Interviewer: What chemical problem does this site pose for a binder?

Designer: It mixes positively charged arginines and lysines with aromatic and aliphatic side chains, so a partner has to cover greasy surface while accommodating the charges beside it. The target is a dihydroneopterin aldolase/epimerase domain-containing protein from Burkholderiaceae, and the binder is a helical minibinder of 70 residues. Every structure and outcome here is computed, with no experimental confirmation.

Interviewer: The target sequence is: MKIVDGTFDPALDVPAALDAPPSRGRGWSVFVEGLSVPARIGIHPHEHGQPQPLVIDAQLGYRSMPKEESDWIDYESYCARIAEFLAKKPHTRLLETLVADIAALSFREWPALDTLTIEVHKPKIRPGTRRIGVSLEWTRADYLQWSTTGRW

The starting binder is: GLSPAEQLYQQAMLKFEEAKRILREVAEKAKRGSSEEDEEEAERARWRAAFLVLDGEEILRYLKREAEAQ

Predicted complex (target, then binder):
Amino acid sequence: MKIVDGTFDPALDVPAALDAPPSRGRGWSVFVEGLSVPARIGIHPHEHGQPQPLVIDAQLGYRSMPKEESDWIDYESYCARIAEFLAKKPHTRLLETLVADIAALSFREWPALDTLTIEVHKPKIRPGTRRIGVSLEWTRADYLQWSTTGRW
Amino acid sequence: GLSPAEQLYQQAMLKFEEAKRILREVAEKAKRGSSEEDEEEAERARWRAAFLVLDGEEILRYLKREAEAQ
């Protein structure tokens, strides 16, 4: 049950459903599956100087239902922005760093975004393994805390 | 004491000041000539400064949105 802070009146107050009426989890989200973009990434010497494909999956959850058409996240613009960002970004050693930078970009540029899940992997990185990569799940609060503490 | 909003505002200002410091340091090092490795470090530093500015700007936009929602 989530308790809403405020003046309590037994006749009027109804406890929020214990432990959440949910952040609702039923609102719209935008998803991207299999976005392949070149990126300068990796810790190995042969990876420096040459972009390699990364595959990105993302799910973008809204803070509240958009009121105006222009407040919706344009998923084509989102994909294009990520590709542009990675094309300009200097070489990044760790996938974790690159994922955090993409997440920060997402929260900075789309105010409607409240929750973000990003998975990134390099295709064909290990024989016999279908995919290996990193996953990050942030709320906007996580982004703000990360940005002020400098962790990562 | 500072309110949470005032603390966030101070964090944004600190980010802008650190970005300025980084960029001054990059400019001073460039005056002394540079190797390819020095140029790569300078580029990484410029991007770090850019991220500081961008994050500080988002903090300020967040504070503005919260104030308007009140």

How do they meet?

Designer: Mostly through the binder's second helix, from W47 to E66, with Q11 and K15 joining in from the first. Each trial mutates the best binder so far, the parent sequence, and is compared with it.

Interviewer: Is weaker binding expected with W47→Y and D55→Y together?

Designer: Yes, far weaker binding is predicted. In the parent, W47 rests against target F85, K88, K89 and P90, while D55 forms a salt bridge with target R108 and a hydrogen bond to Y143. The tyrosines shrink one ring and replace a compact acid with neutral bulk. The variant has no reliable placement, and neither mutation can be blamed alone.

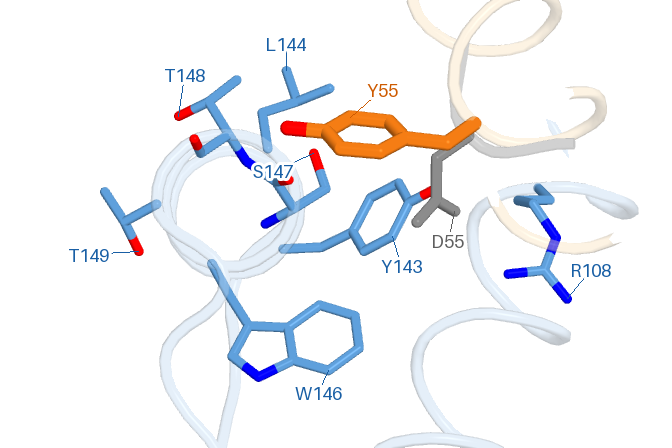
Binder D55→Y is laid onto the parent's pose, with the old side chain gray, the new one orange, and target residues including R108, Y143 and S147 blue. Dashes in these pictures mark polar contacts in a single prediction; a bond that most other predictions lack is treated as absent in the text.

Interviewer: Is the binder improved by K15→S?

Designer: It appears not; predicted binding worsens greatly. K15 donates a hydrogen bond to the backbone of target S147, and with serine no convincing complex emerges. Serine is shorter and less suited to a helix, and either property might matter.

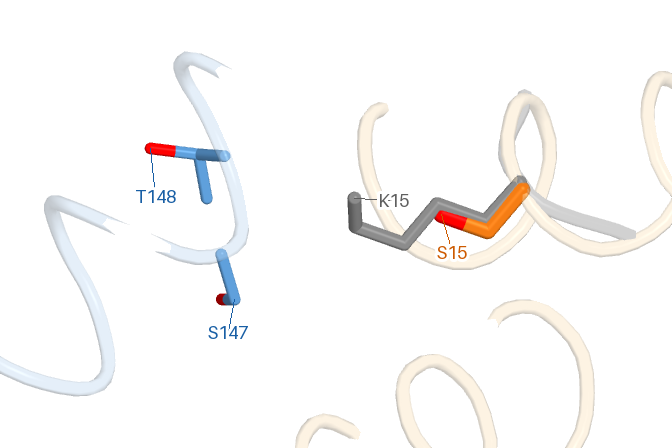
Binder K15→S is overlaid on the parent's pose beside target S147 and T148.

Interviewer: In the model, does W47→H tighten or loosen the complex?

Designer: It loosens the modelled complex, leaving the pose uncertain. Histidine is smaller and more polar than tryptophan, so it probably covers target F85, P90 and the carbon chains of K88 and K89 less well.

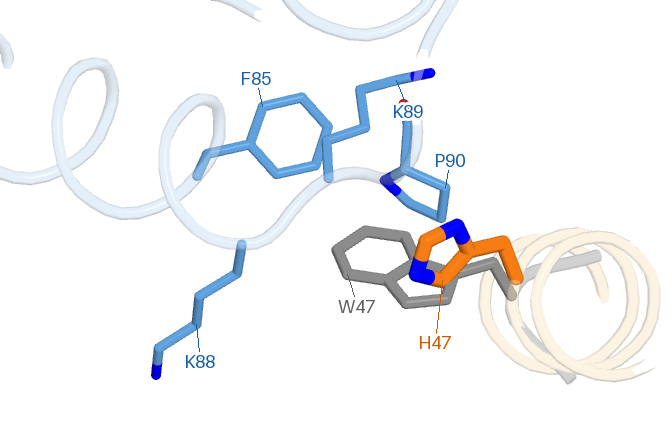
Binder W47→H appears in the parent's pose with target F85, K88, K89 and P90.

Interviewer: Would one expect L54→Y with E58→K to bind less well than the parent sequence?

Designer: Yes, much weaker binding is expected. L54 and E58 both lie against target R108, and E58 also pairs with target R140. Lysine would put positive charge between those arginines, and tyrosine might crowd the site, but the variant has no dependable pose and the effects cannot be separated.

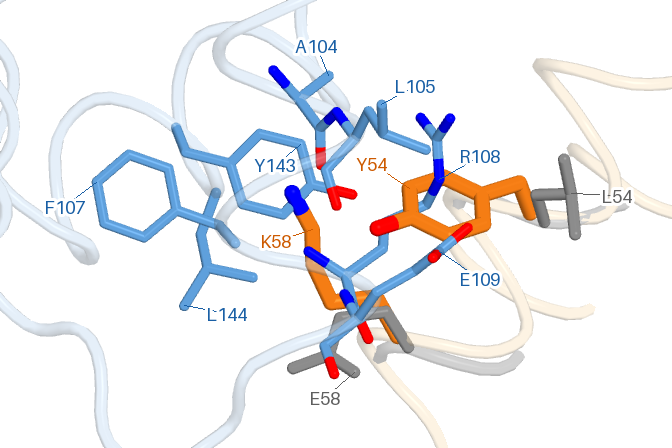
Binder L54→Y and E58→K are laid onto the parent's pose near target F107, R108 and Y143.

Interviewer: Does R65→Y improve the binder?

Designer: Apparently not; predicted binding worsens. R65 touches target P111 but sits near the like charges of target R63 and R140. Removing a repulsion sounds helpful, yet the tyrosine variant cannot be placed reliably, so the contacts leave this result unexplained.

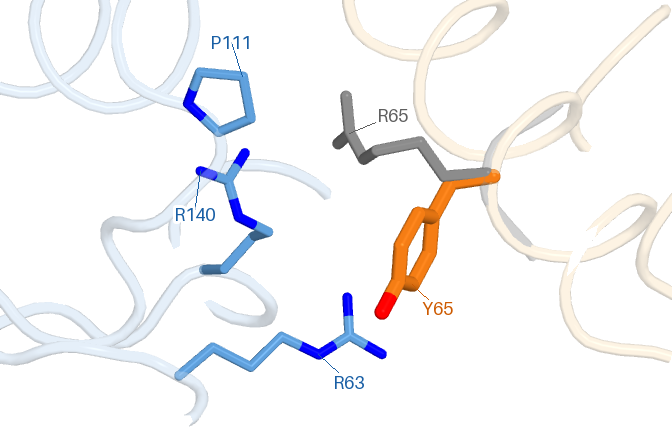
Binder R65→Y is shown in the parent's pose with target R63, P111 and R140.

Interviewer: Does K15→L tighten or loosen the computed complex?

Designer: It tightens the computed complex, and L15 joins the parent sequence. The hydrogen bond to target S147 disappears, the pose shifts, and leucine finds no lasting partner. That bond therefore seems dispensable. Leucine and lysine both suit helices and offer more hydrocarbon than serine, which may be what counts.

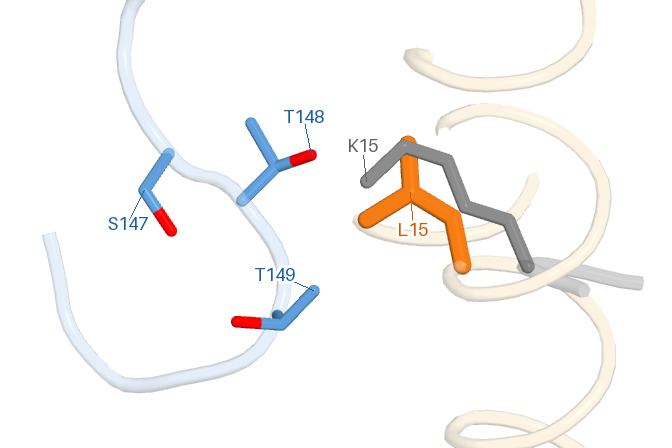
Binder K15→L is shown beside target S147, T148 and T149.

Interviewer: Is weaker binding expected from L8→V?

Designer: Yes, far weaker binding is predicted. L8 only grazes target L144, yet with valine the binder has no settled position. Valine is shorter and branches next to the backbone, so it may lose reach or fit the helix poorly.

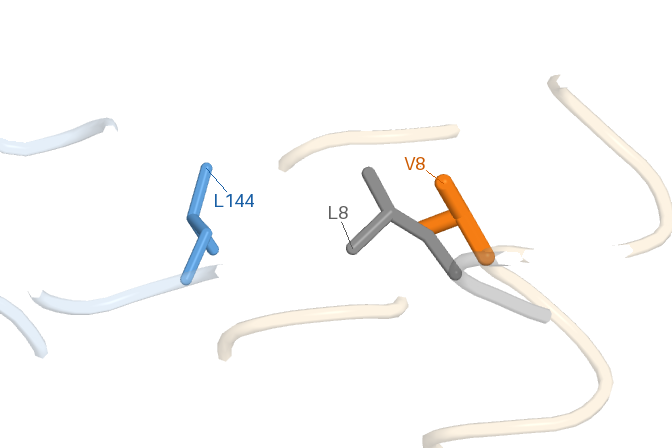
Binder L8→V is overlaid on the parent's pose next to target L144.

Interviewer: Is the binder improved by Q11→G with R44→A?

Designer: It appears so; predicted binding improves, and both are carried forward. Beforehand, Q11 brushes target L144, and R44 brushes target P90 and H91. Afterwards the pose shifts, with G11 just reaching target T148 and A44 just reaching P90. Smaller residues may let the helices settle differently, but neither mutation earns the credit alone.

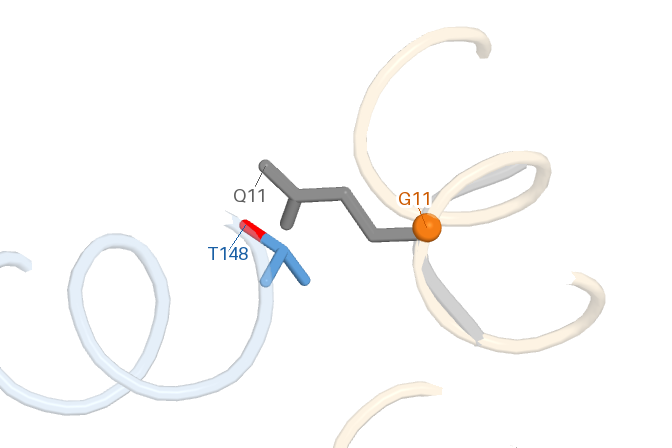
Binder Q11→G is shown near target T148, with the old binder laid onto the new pose.

Interviewer: In the model, do A5→R and L63→W tighten or loosen the complex?

Designer: Together they loosen the modelled complex greatly. Both original residues lightly touch target L18. Their larger replacements might crowd that edge or disturb the binder's own packing, although without a trustworthy pose the cause stays open.

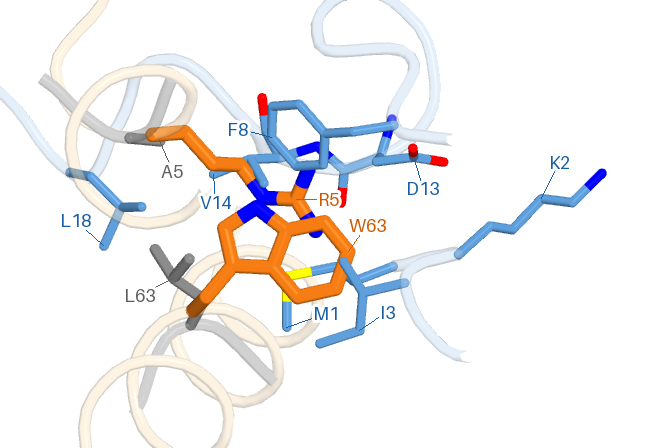
Binder A5→R and L63→W appear in the parent's pose near target residues including F8, V14 and L18.

Interviewer: Would one expect the L15→D variant to bind less well?

Designer: Yes, a large loss is expected. L15 by now skims target S147 and R151. An acid might seem a good partner for that arginine, but no credible complex results. Like serine, aspartate is short, polar and a poor helix former, which supports the earlier reading of this position.

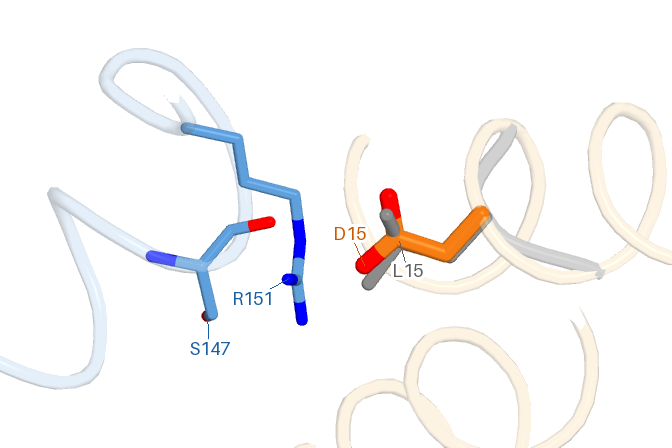
Binder L15→D is laid onto the parent's pose beside target S147 and R151.

Interviewer: Does M13→Q make a better binder?

Designer: It appears so; binding is predicted to improve, and Q13 enters the parent sequence. Neither methionine nor glutamine keeps a consistent contact with the target, so the interface does not explain the gain.

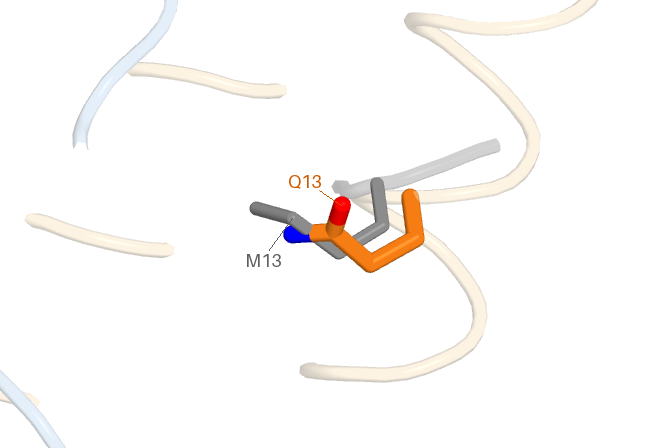
Binder M13→Q is shown with no target residue close enough to be drawn.

Interviewer: Is the modelled complex tighter or looser with L8→I?

Designer: The modelled complex is far looser. L8 now packs against target L144, whereas the isoleucine variant cannot be positioned with confidence. The two residues are isomers, which points to shape rather than size or greasiness.

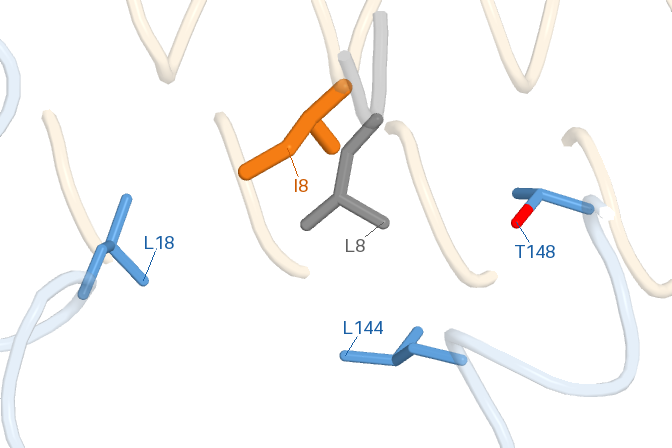
Binder L8→I is overlaid on the parent's pose with target L18, L144 and T148.

Interviewer: Is weaker binding expected with E6→L?

Designer: No, better binding is predicted, and L6 is kept. E6 makes only glancing contact with target P10, and leucine makes no persistent contact at all. Removing a charge or steadying the first helix might help, but no new interaction accounts for it.

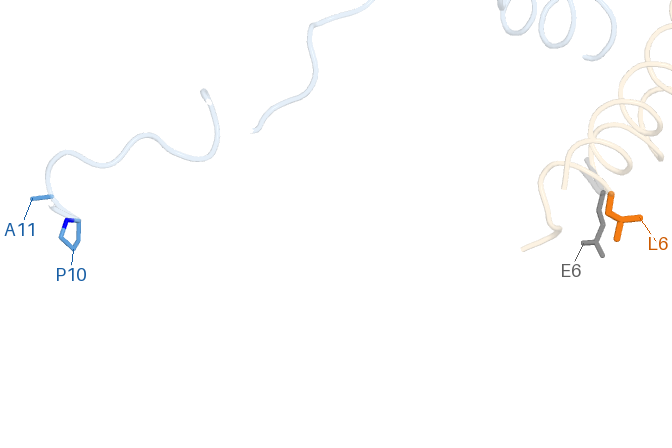
Binder E6→L is shown near target P10 and A11.

Interviewer: Is the binder improved by L52→F?

Designer: It appears not; predicted binding stays about the same, so the parent keeps L52. Leucine lies against target R151, while phenylalanine lies against target W152 instead. One packing contact seems to be traded for another of similar worth.

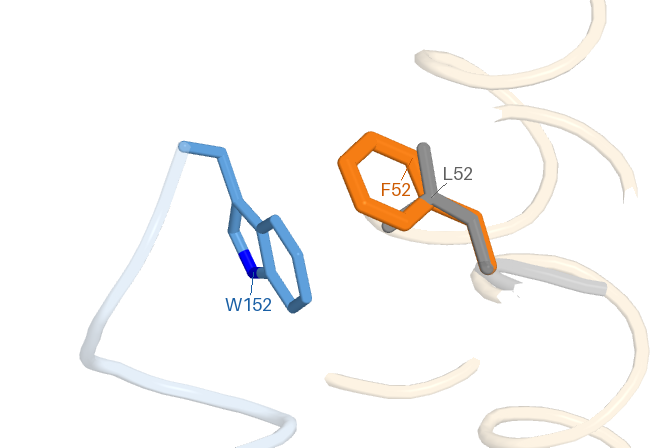
Binder L52→F is shown beside target W152, with the old binder laid onto the new pose.

Interviewer: In the model, does D55→V tighten or loosen the complex?

Designer: It loosens the modelled complex severely, and no clear pose remains. In this parent, D55 forms salt bridges with target R108 and R151, hydrogen bonds to Y143, and nestles against Y143 and S147. Valine is similar in size but offers neither charge nor a hydrogen-bonding side chain, so the loss probably reflects that polar network.

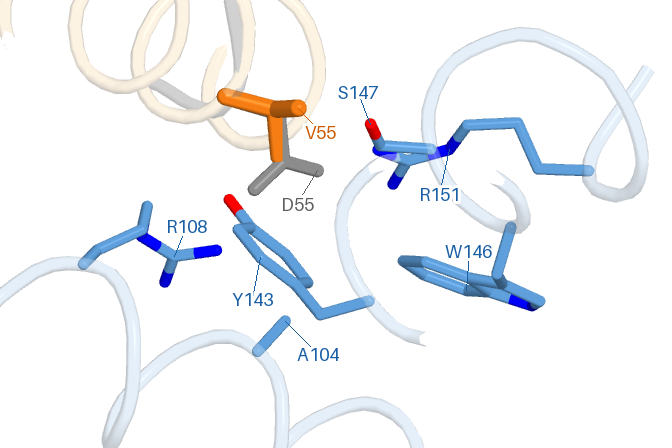
Binder D55→V appears in the parent's pose among target R108, Y143, S147 and R151.

Interviewer: Would one expect R48→M with Y62→M to weaken binding?

Designer: Yes, much weaker binding is expected. R48 has no regular target partner, while Y62 lies against target R140 and L144. A flat ring suits both arginine and leucine, so losing it is a plausible cause. However, the variant's placement is uncertain, and R48→M could contribute too.

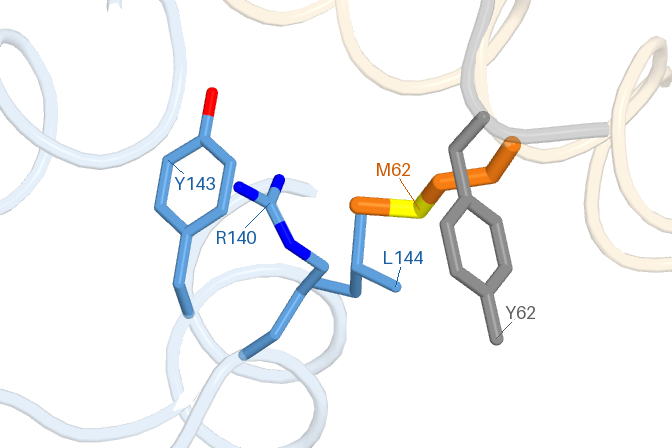
Binder Y62→M is laid onto the parent's pose with target R140, Y143 and L144.

Interviewer: Does E58→Y improve the binder?

Designer: It appears not; predicted binding worsens. Tyrosine keeps the packing against target R108 and Y143 and adds L144, but the salt bridge to R140 becomes a hydrogen bond. The pose also shifts. Binder W47 trades target K88 for F85, binder F51 leaves target K89, and binder D55 loses its packing with target S147. Binder R48 pairs with target D101 but approaches the positive K89. The new contacts apparently fail to repay what is lost.

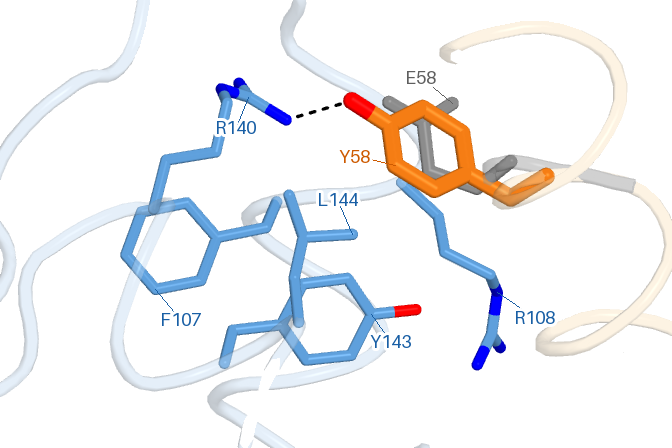
Binder E58→Y is shown with target R108, R140, Y143 and L144.

Interviewer: Does L8→M tighten or loosen the computed complex?

Designer: It loosens the computed complex greatly. Leucine's contact with target L144 gives way to an unresolved pose. Methionine is unbranched and comfortable in helices, so branching near the backbone cannot explain every loss here. Leucine's particular shape seems to matter.

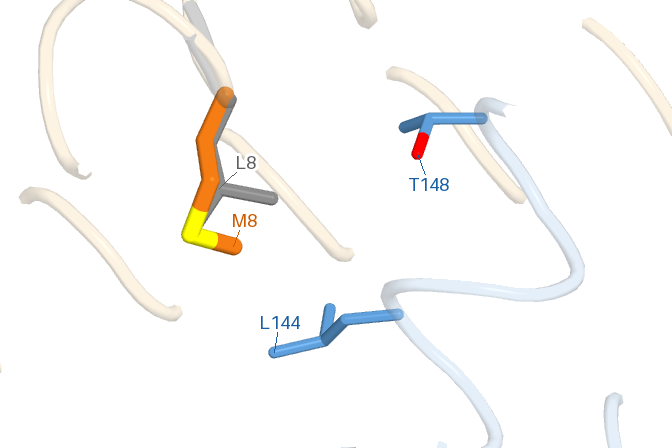
Binder L8→M is overlaid on the parent's pose beside target L144 and T148.

Interviewer: Which design comes out best overall?

Designer: The one carrying E6→L, Q11→G, M13→Q, K15→L and R44→A. It is predicted to bind far better than the start, with a confidently modelled interface. Its sequence is: GLSPALQLYQGAQLLFEEAKRILREVAEKAKRGSSEEDEEEAEAARWRAAFLVLDGEEILRYLKREAEAQ

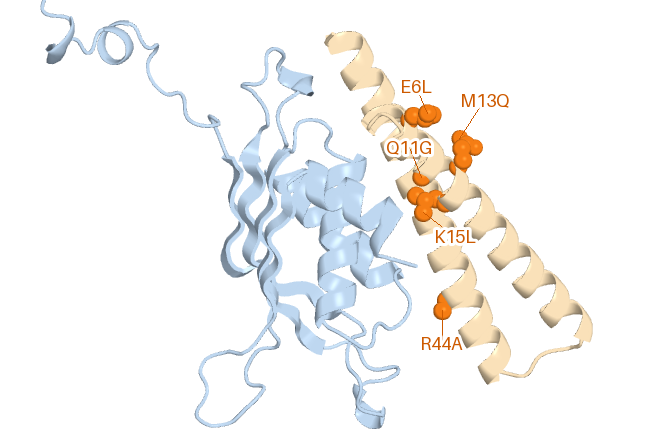
The whole final complex is shown with the target pale blue, the binder pale orange, and side chains that differ from the start as orange spheres.

Interviewer: So what does this target want from a binder?

Designer: The predictions favor acids facing its arginines: binder D55 with target R108 and R151, and binder E58 with target R140. Around them, they favor a broad aromatic at binder position 47, against target K88, K89 and P90, and specifically leucine at binder position 8, against target L144. Binder F51, L54 and Y62 add packing, and E66 pairs with target R63, though none of these is tested alone. Binder position 52 accepts leucine or phenylalanine, and position 65 does better with arginine than tyrosine despite the nearby positive charge.

The predicted gains come at the margins of the binder's interface or away from it: leucines at 6 and 15, glutamine at 13, and small residues at 11 and 44 together. The predictions argue against removing the central acids, shrinking W47, placing short polar residues at 15, or assuming that a similar hydrophobic residue can stand in for L8.